The starting design was an antibody Fv, a paired heavy and light variable domain, modelled against a carboxypeptidase regulatory-like domain-containing protein from Lysobacter.

Target sequence: MKRSIFAVAAFSLLAFSAQAQQSAGNLMGYNKPGDTVEVSGVGTGYHREITVEAETGKWMIRQVPIGTYHIVVKHADGTADAPKGIAVKAGTTARIK

Starting design: VH: QVQLVQSGAEVKKPGSSVKVSCKASGGTFDHLIISWVRQAPGQGLEWMGWILISVGDSNYAQKFQGRVIITADESSNTAYMELNSLKSEDTAVYYCAKQRNDNPDPGVFDPYSPLDIWGQGTMVTVSS VL: DIVLTQTPLSLPVSLGDQASISCRSSQSLLNEYGGTYLHWYLQKPGQSPKLLIYKVSNRASGVPDRFSGSGSGTDFTLKISRVEAEDLGVYFCSQSVLPFPHTFGAGTKLELK

The two are predicted to dock like this:
Amino acid sequence: MKRSIFAVAAFSLLAFSAQAQQSAGNLMGYNKPGDTVEVSGVGTGYHREITVEAETGKWMIRQVPIGTYHIVVKHADGTADAPKGIAVKAGTTARIK
Amino acid sequence: QVQLVQSGAEVKKPGSSVKVSCKASGGTFDHLIISWVRQAPGQGLEWMGWILISVGDSNYAQKFQGRVIITADESSNTAYMELNSLKSEDTAVYYCAKQRNDNPDPGVFDPYSPLDIWGQGTMVTVSS
Amino acid sequence: DIVLTQTPLSLPVSLGDQASISCRSSQSLLNEYGGTYLHWYLQKPGQSPKLLIYKVSNRASGVPDRFSGSGSGTDFTLKISRVEAEDLGVYFCSQSVLPFPHTFGAGTKLELK
């Protein structure tokens, strides 16, 4: 009798693990050194903020879950570019611009 | 030049489900976002949800969460809206509409854009 | 959800009149990134809605310059400088200040006296 409960628990863990191992892609772009790139998932809790440090302006975020994202670039002077939407597909690198 | 063509009118009984299709044609589509909006007879417009076709990523208005399922077939640029557990107050014209995208860069869109191209509408009548 | 209140709900006019339609939002439509996401649609009798004005004041392609939009924050106005027969129908304001849900006002019916 208790094995059915264990099987349900294992199935729940597998479902949770499958969700956590959801296919992912990468995001990249080029911005001014010192800019902040803010990435938010549409309809999800995903949120990431990075500062552009490379002199070339290149930035990359890896292991981004498949989905719809909006991206905001904020500048050191307190201004921000208009938001951009982009899709992340499995195994791809989505480039902004 | 872009057109959205919807499936035909349907008459349904309470408690059943309906699935309306919306096919996009007449252009190229890098990142196609389709919204579904309904209009009961003599009433206003009500946004139901949207889908990014290339990923199959859907979001719904809270009122419809749990009753509506929006899906897509990327290979045919077709979105589908399924509304379950139909009631008489679900009698309406159901529209699909494409979000406007002025961004020149491939694969980039404005997630806050309005709806610039609308389908012809699909009348769904729910009656016993 | 953000509520949009349109006034008036019915606006009888004569051809050639100026018409003015108000849309008031339950909260600011300026998003945290600086855009104001209030739009106007026209639904002519028996037709699908069509985008008329987006982001407060930008006319969609093919929209005559007798249509103008204005406003900020929570208060917005659509004006028609000289009403023509093809302008009759129901006008809806709409907001997309968040990625979802988008919402609509109840509509204003522009009709002949």

All structures and binding outcomes here were predicted by computer, not measured. Numbering runs sequentially along each chain, without a standard antibody scheme, and binder residues are marked heavy or light.

The Fv lay across several target strands and their adjoining loops. In CDR-H3, heavy F109 rested on target T68, G85 and I86 and made a backbone-to-backbone hydrogen bond with G85, while heavy Y112 hydrogen-bonded to target H70. In CDR-H2, heavy D57 hydrogen-bonded to target T68. Heavy W50, light P99 and light F100 gathered around target V42, and light Y33 covered target H70, V72 and P83. In the framework, heavy E74 formed a salt bridge with target K89.

The first mutant combined Y to K at heavy position 112 with Y to M at light position 37, and it likely ranked below the starting design as a binder. Heavy Y112 had hydrogen-bonded to target H70 and leaned on P83, whereas the lysine only lay against H70. Light Y33 also lost target H70 and picked up A80. Light position 37 had no lasting target contact in either form. Losing the tyrosine's ring and hydroxyl at heavy 112 was a plausible cause, though the replacements were not separated.

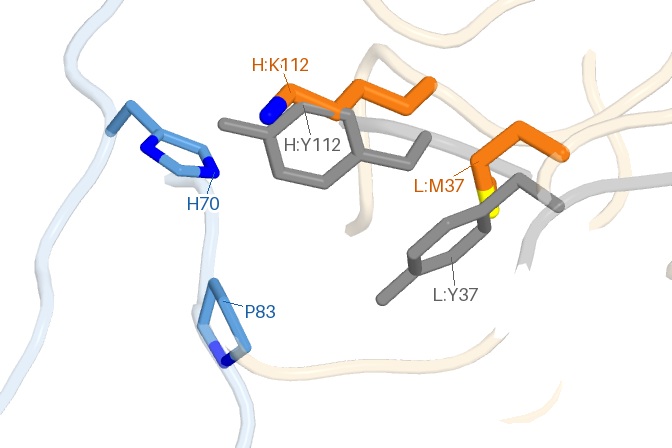
Heavy Y to K at position 112 and light Y to M at position 37, with target H70 and P83; old side chains are gray, new ones orange and target residues blue. In every panel, a dashed line is a polar contact in that particular model; the text goes by what most predictions agree on, which may be fewer bonds.

Replacing F with H at light position 100, in CDR-L3, seemed to hurt predicted binding. The phenylalanine had lain against target V42 and G43, but the histidine kept no stable contact. Its more polar ring was probably a poor partner for this nonpolar patch.

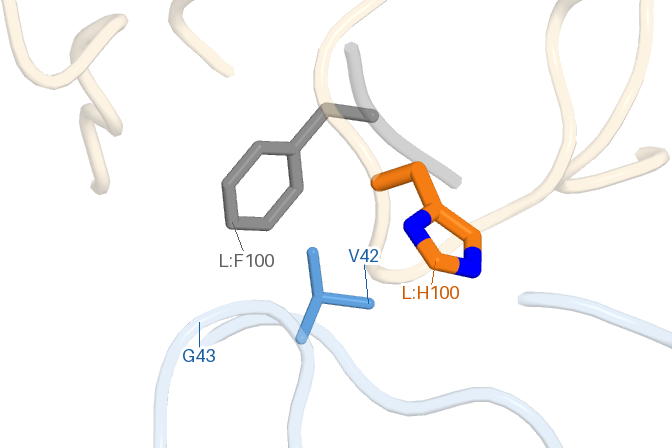
Light F to H at position 100, with target V42 and G43.

With H to N at heavy position 31 and L to F at heavy position 52, the modelled grip on the target loosened. Heavy H31, in CDR-H1, had touched target A87, and the asparagine did not hold that contact. Heavy F52 met target T68 and A87 just as the leucine had. Either replacement could have been responsible, and the starting design was kept.

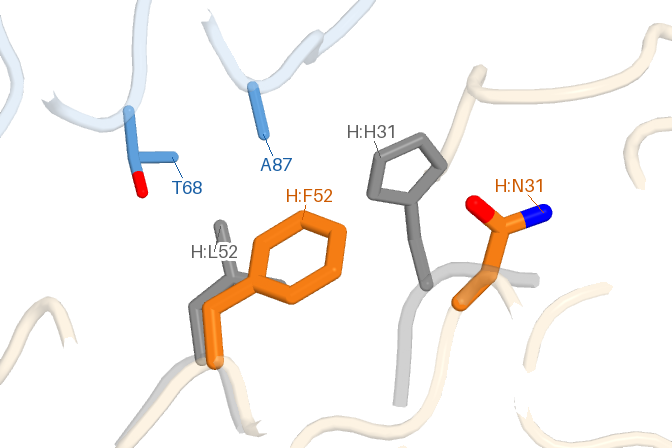
Heavy L to F at position 52 and H to N at position 31, with target T68 and A87.

For H to N at heavy position 31 together with P to K at light position 101, the computed change in binding was a large increase. Heavy N31 only grazed target A87, and light position 101 had no settled target contact before or after. Elsewhere, heavy D57 fitted more closely against target T68 and heavy P111 gained target H70 and K84, while light F100 lost target G43. Removing a proline may have let CDR-L3 settle differently, but the direct contacts did not explain the gain, and neither replacement could be credited alone. This mutant became the best design so far, and both replacements were carried forward.

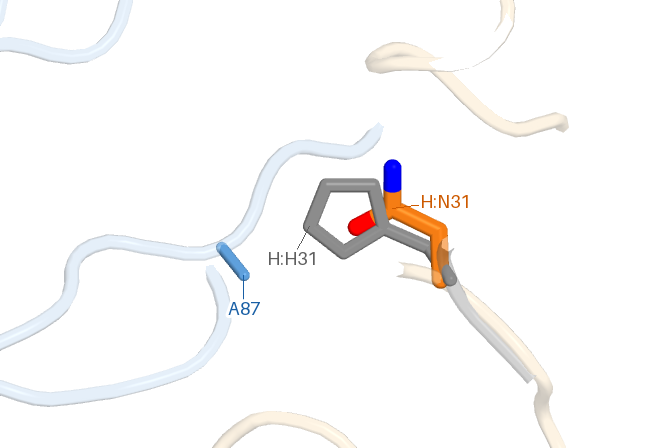
Heavy H to N at position 31, with target A87.

After N to S at heavy position 103, predicted affinity was maintained. This CDR-H3 asparagine had only brushed target K84, and the shorter serine lost even that. So marginal a contact apparently contributed little, and the replacement was not kept.

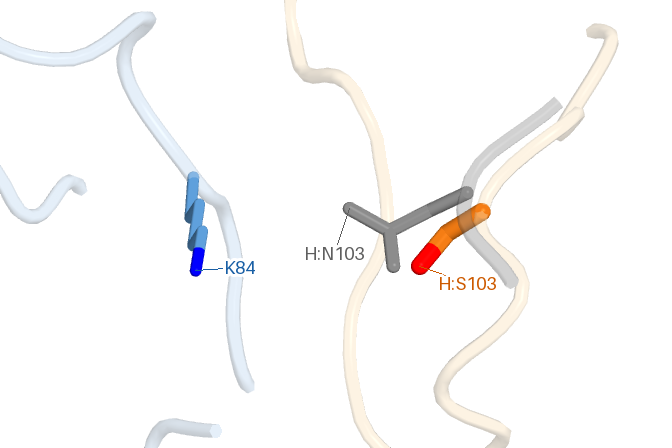
Heavy N to S at position 103, with target K84.

With Q to L at heavy position 99, the binder likely ranked alongside the best design so far, which was retained. Neither side chain at this CDR-H3 position engaged the target steadily, so the added hydrophobicity had no evident partner there.

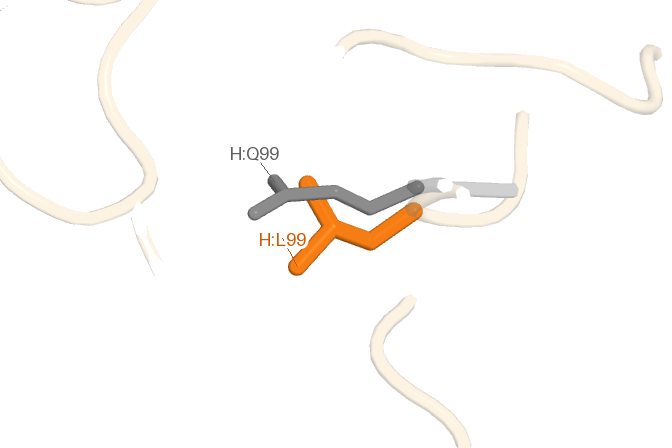
Heavy Q to L at position 99, with no target residue near enough to be drawn.

Changing D to Y at heavy position 57 appeared to weaken binding in the model. The aspartate had sat against target G67 and T68, hydrogen-bonding to both the backbone and side chain of T68. The tyrosine instead lay on target V42 and bonded to its backbone. That new bond evidently did not compensate for leaving T68.

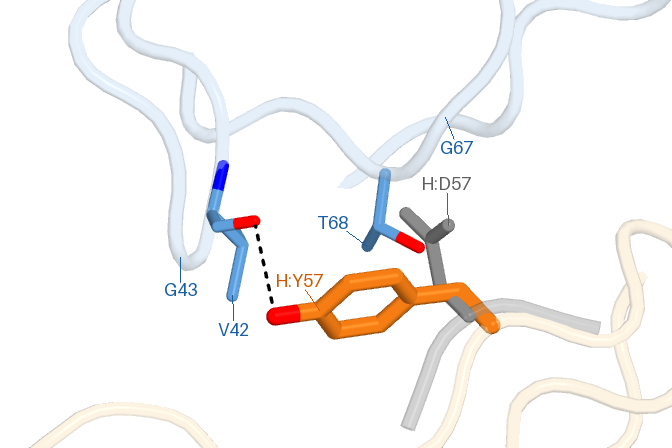
Heavy D to Y at position 57, with target V42, G43, G67 and T68.

The predicted grip slackened when L to F at heavy position 52 was made on its own. The phenylalanine still met target T68 and A87, but its surroundings changed. Heavy V55 traded target I66 for A87, heavy D57 lost its close fit against target T68, and heavy P111 lost target H70. The larger ring probably crowded the site, which could also account for the earlier mutant that carried it.

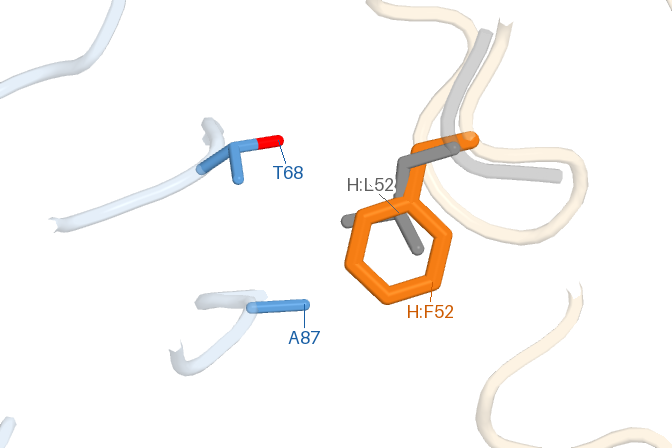
Heavy L to F at position 52, with target T68 and A87.

For F to L at light position 100, the model predicted an increase in binding. In the best design so far, the phenylalanine had pressed on target V42 and T68, and the leucine touched them only lightly. Light P99, however, gained contact with target V42, and heavy V108 moved from target K84 to I86, although heavy D57 sat less snugly on target T68. Considered alongside the histidine mutant, this suggested that the position suited a nonpolar side chain, with a smaller one leaving its neighbours room to settle. The mutant became the best design so far, and light L100 was carried forward.

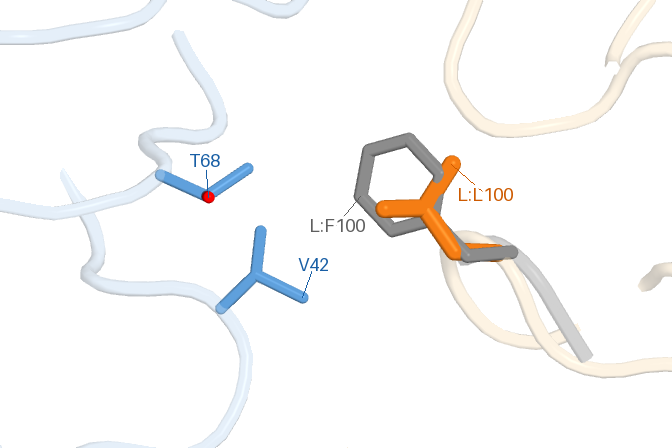
Light F to L at position 100, with target V42 and T68.

Expected affinity held steady after S to A at heavy position 54. This CDR-H2 serine had skimmed target A87 and K89, and the alanine skimmed only K89, while heavy V108 regained target K84. The hydroxyl seemed dispensable, but its removal brought no advantage and was not carried forward.

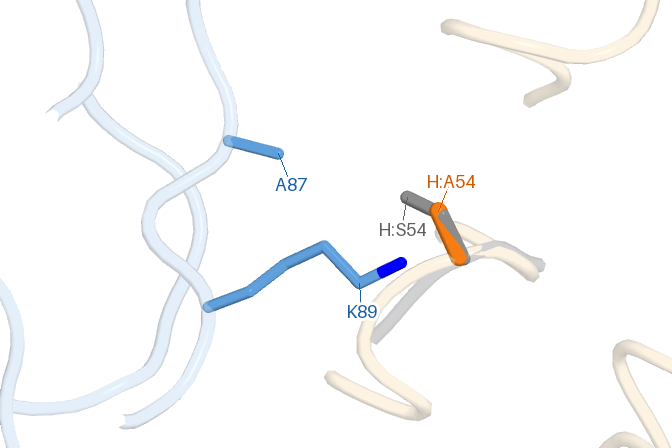
Heavy S to A at position 54, with target A87 and K89.

With P to V at light position 99, the binder was predicted to stand level with the best design so far. Valine lay against target V42 and H70 as proline had, so either compact nonpolar residue appeared to serve. The proline stayed.

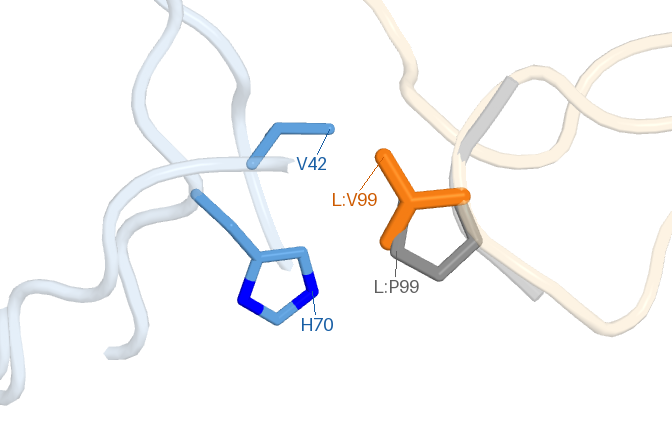
Light P to V at position 99, with target V42 and H70.

The combination of Y to T at heavy position 112 and L to M at light position 100 seemed to harm predicted binding. Heavy T112 lost the tyrosine's hydrogen bond and contact with target H70, and it scarcely reached P83. Light M100 made fuller contact with target V42 than the leucine had. Light Y33 again exchanged target H70 for A80, and heavy V108 returned from target I86 to K84. Both mutants lacking heavy Y112 had thus loosened their hold on target H70, which implicated the tyrosine, although each carried a second replacement.

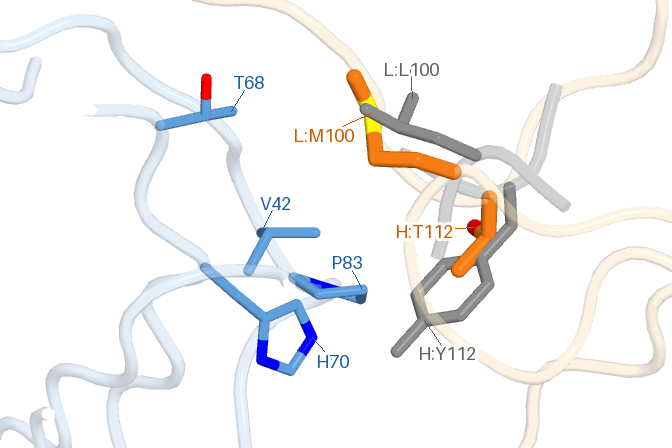
Heavy Y to T at position 112 and light L to M at position 100, with target V42, T68, H70 and P83.

With L to N at heavy position 52 and H to T at light position 102, the modelled grip neither tightened nor loosened. Heavy N52 exchanged the leucine's contacts with target T68 and A87 for a hydrogen bond to T68, and heavy V55 took up target A87. Light position 102 had no persistent target contact in either form. Asparagine is close to leucine in size, so bulk may have mattered more than polarity at heavy 52. Neither replacement was kept.

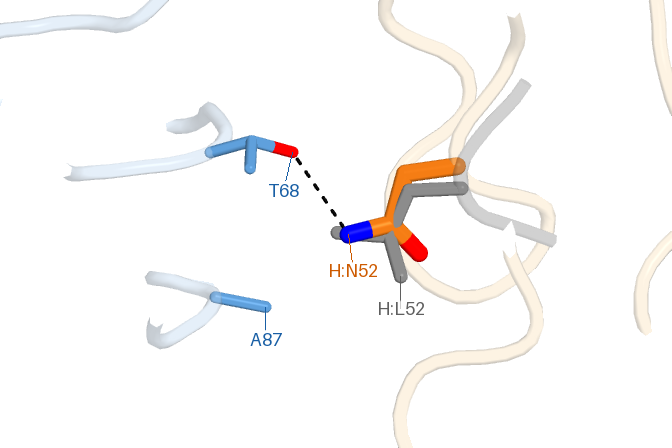
Heavy L to N at position 52, with target T68 and A87.

For S to V at heavy position 54, the computed change in binding was negligible. The valine rested on target K89, which the serine had only skimmed, and heavy V55 also gained that lysine. Added contact with a flexible loop side chain apparently bought little, and the serine remained.

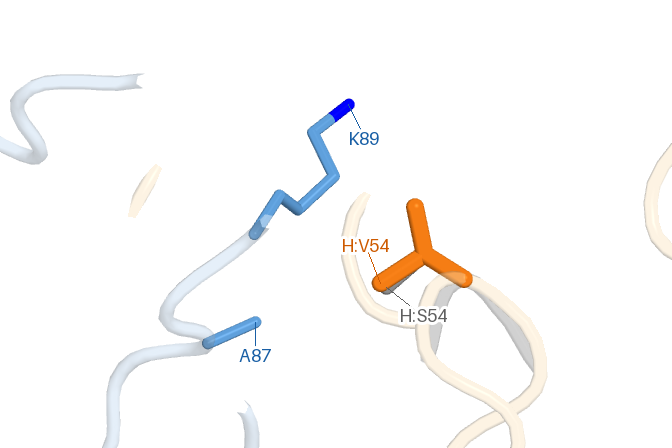
Heavy S to V at position 54, with target A87 and K89.

Predicted affinity was preserved after D to Q at heavy position 57. The glutamine gave up contact with target G67 but kept the hydrogen bonds to the backbone and side chain of T68, adding one to the backbone of target V42. Compared with the tyrosine mutant, this suggested that bonding to T68 mattered more than negative charge. The aspartate was retained.

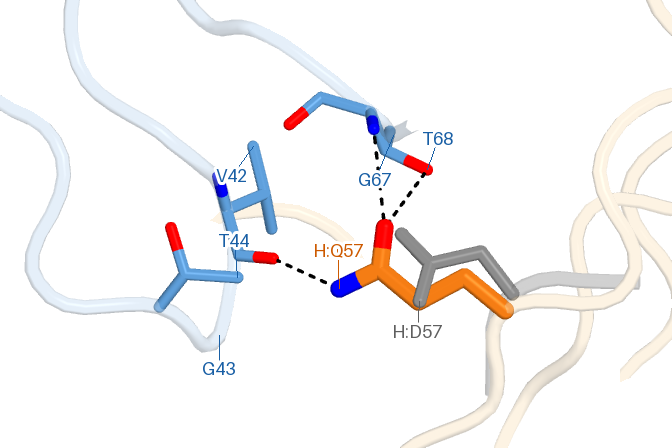
Heavy D to Q at position 57, with target V42, G43, T44, G67 and T68.

The best design overall carried H to N at heavy position 31, F to L at light position 100 and P to K at light position 101. It was predicted to bind far better than the starting design, and its interface was modelled with confidence.

Final design: VH: QVQLVQSGAEVKKPGSSVKVSCKASGGTFDNLIISWVRQAPGQGLEWMGWILISVGDSNYAQKFQGRVIITADESSNTAYMELNSLKSEDTAVYYCAKQRNDNPDPGVFDPYSPLDIWGQGTMVTVSS VL: DIVLTQTPLSLPVSLGDQASISCRSSQSLLNEYGGTYLHWYLQKPGQSPKLLIYKVSNRASGVPDRFSGSGSGTDFTLKISRVEAEDLGVYFCSQSVLPLKHTFGAGTKLELK

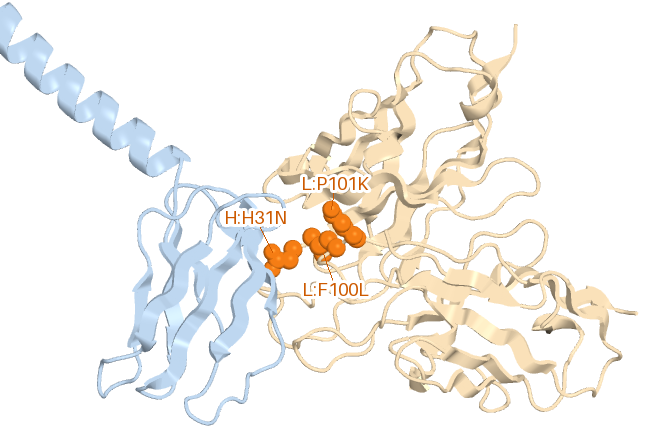
The whole final complex, with the target pale blue, the binder pale orange and the side chains that differ from the start as orange spheres.

The predictions favored a binder that held target T68 and H70 through hydrogen bonds and covered target V42 with nonpolar side chains. That meant D or Q at heavy 57, probably Y at heavy 112, P or V at light 99, and L in preference to F at light 100. Heavy 52 suited a medium-sized residue such as L. Heavy N31 and light K101 were favored as a pair, while heavy 54, 99 and 103 tolerated the replacements tried. Heavy W50, E74 and F109 and light Y33 also carried the interface throughout, but were never varied. The predictions argued against F at heavy 52, Y at heavy 57, H at light 100 and, less certainly, giving up the tyrosine at heavy 112.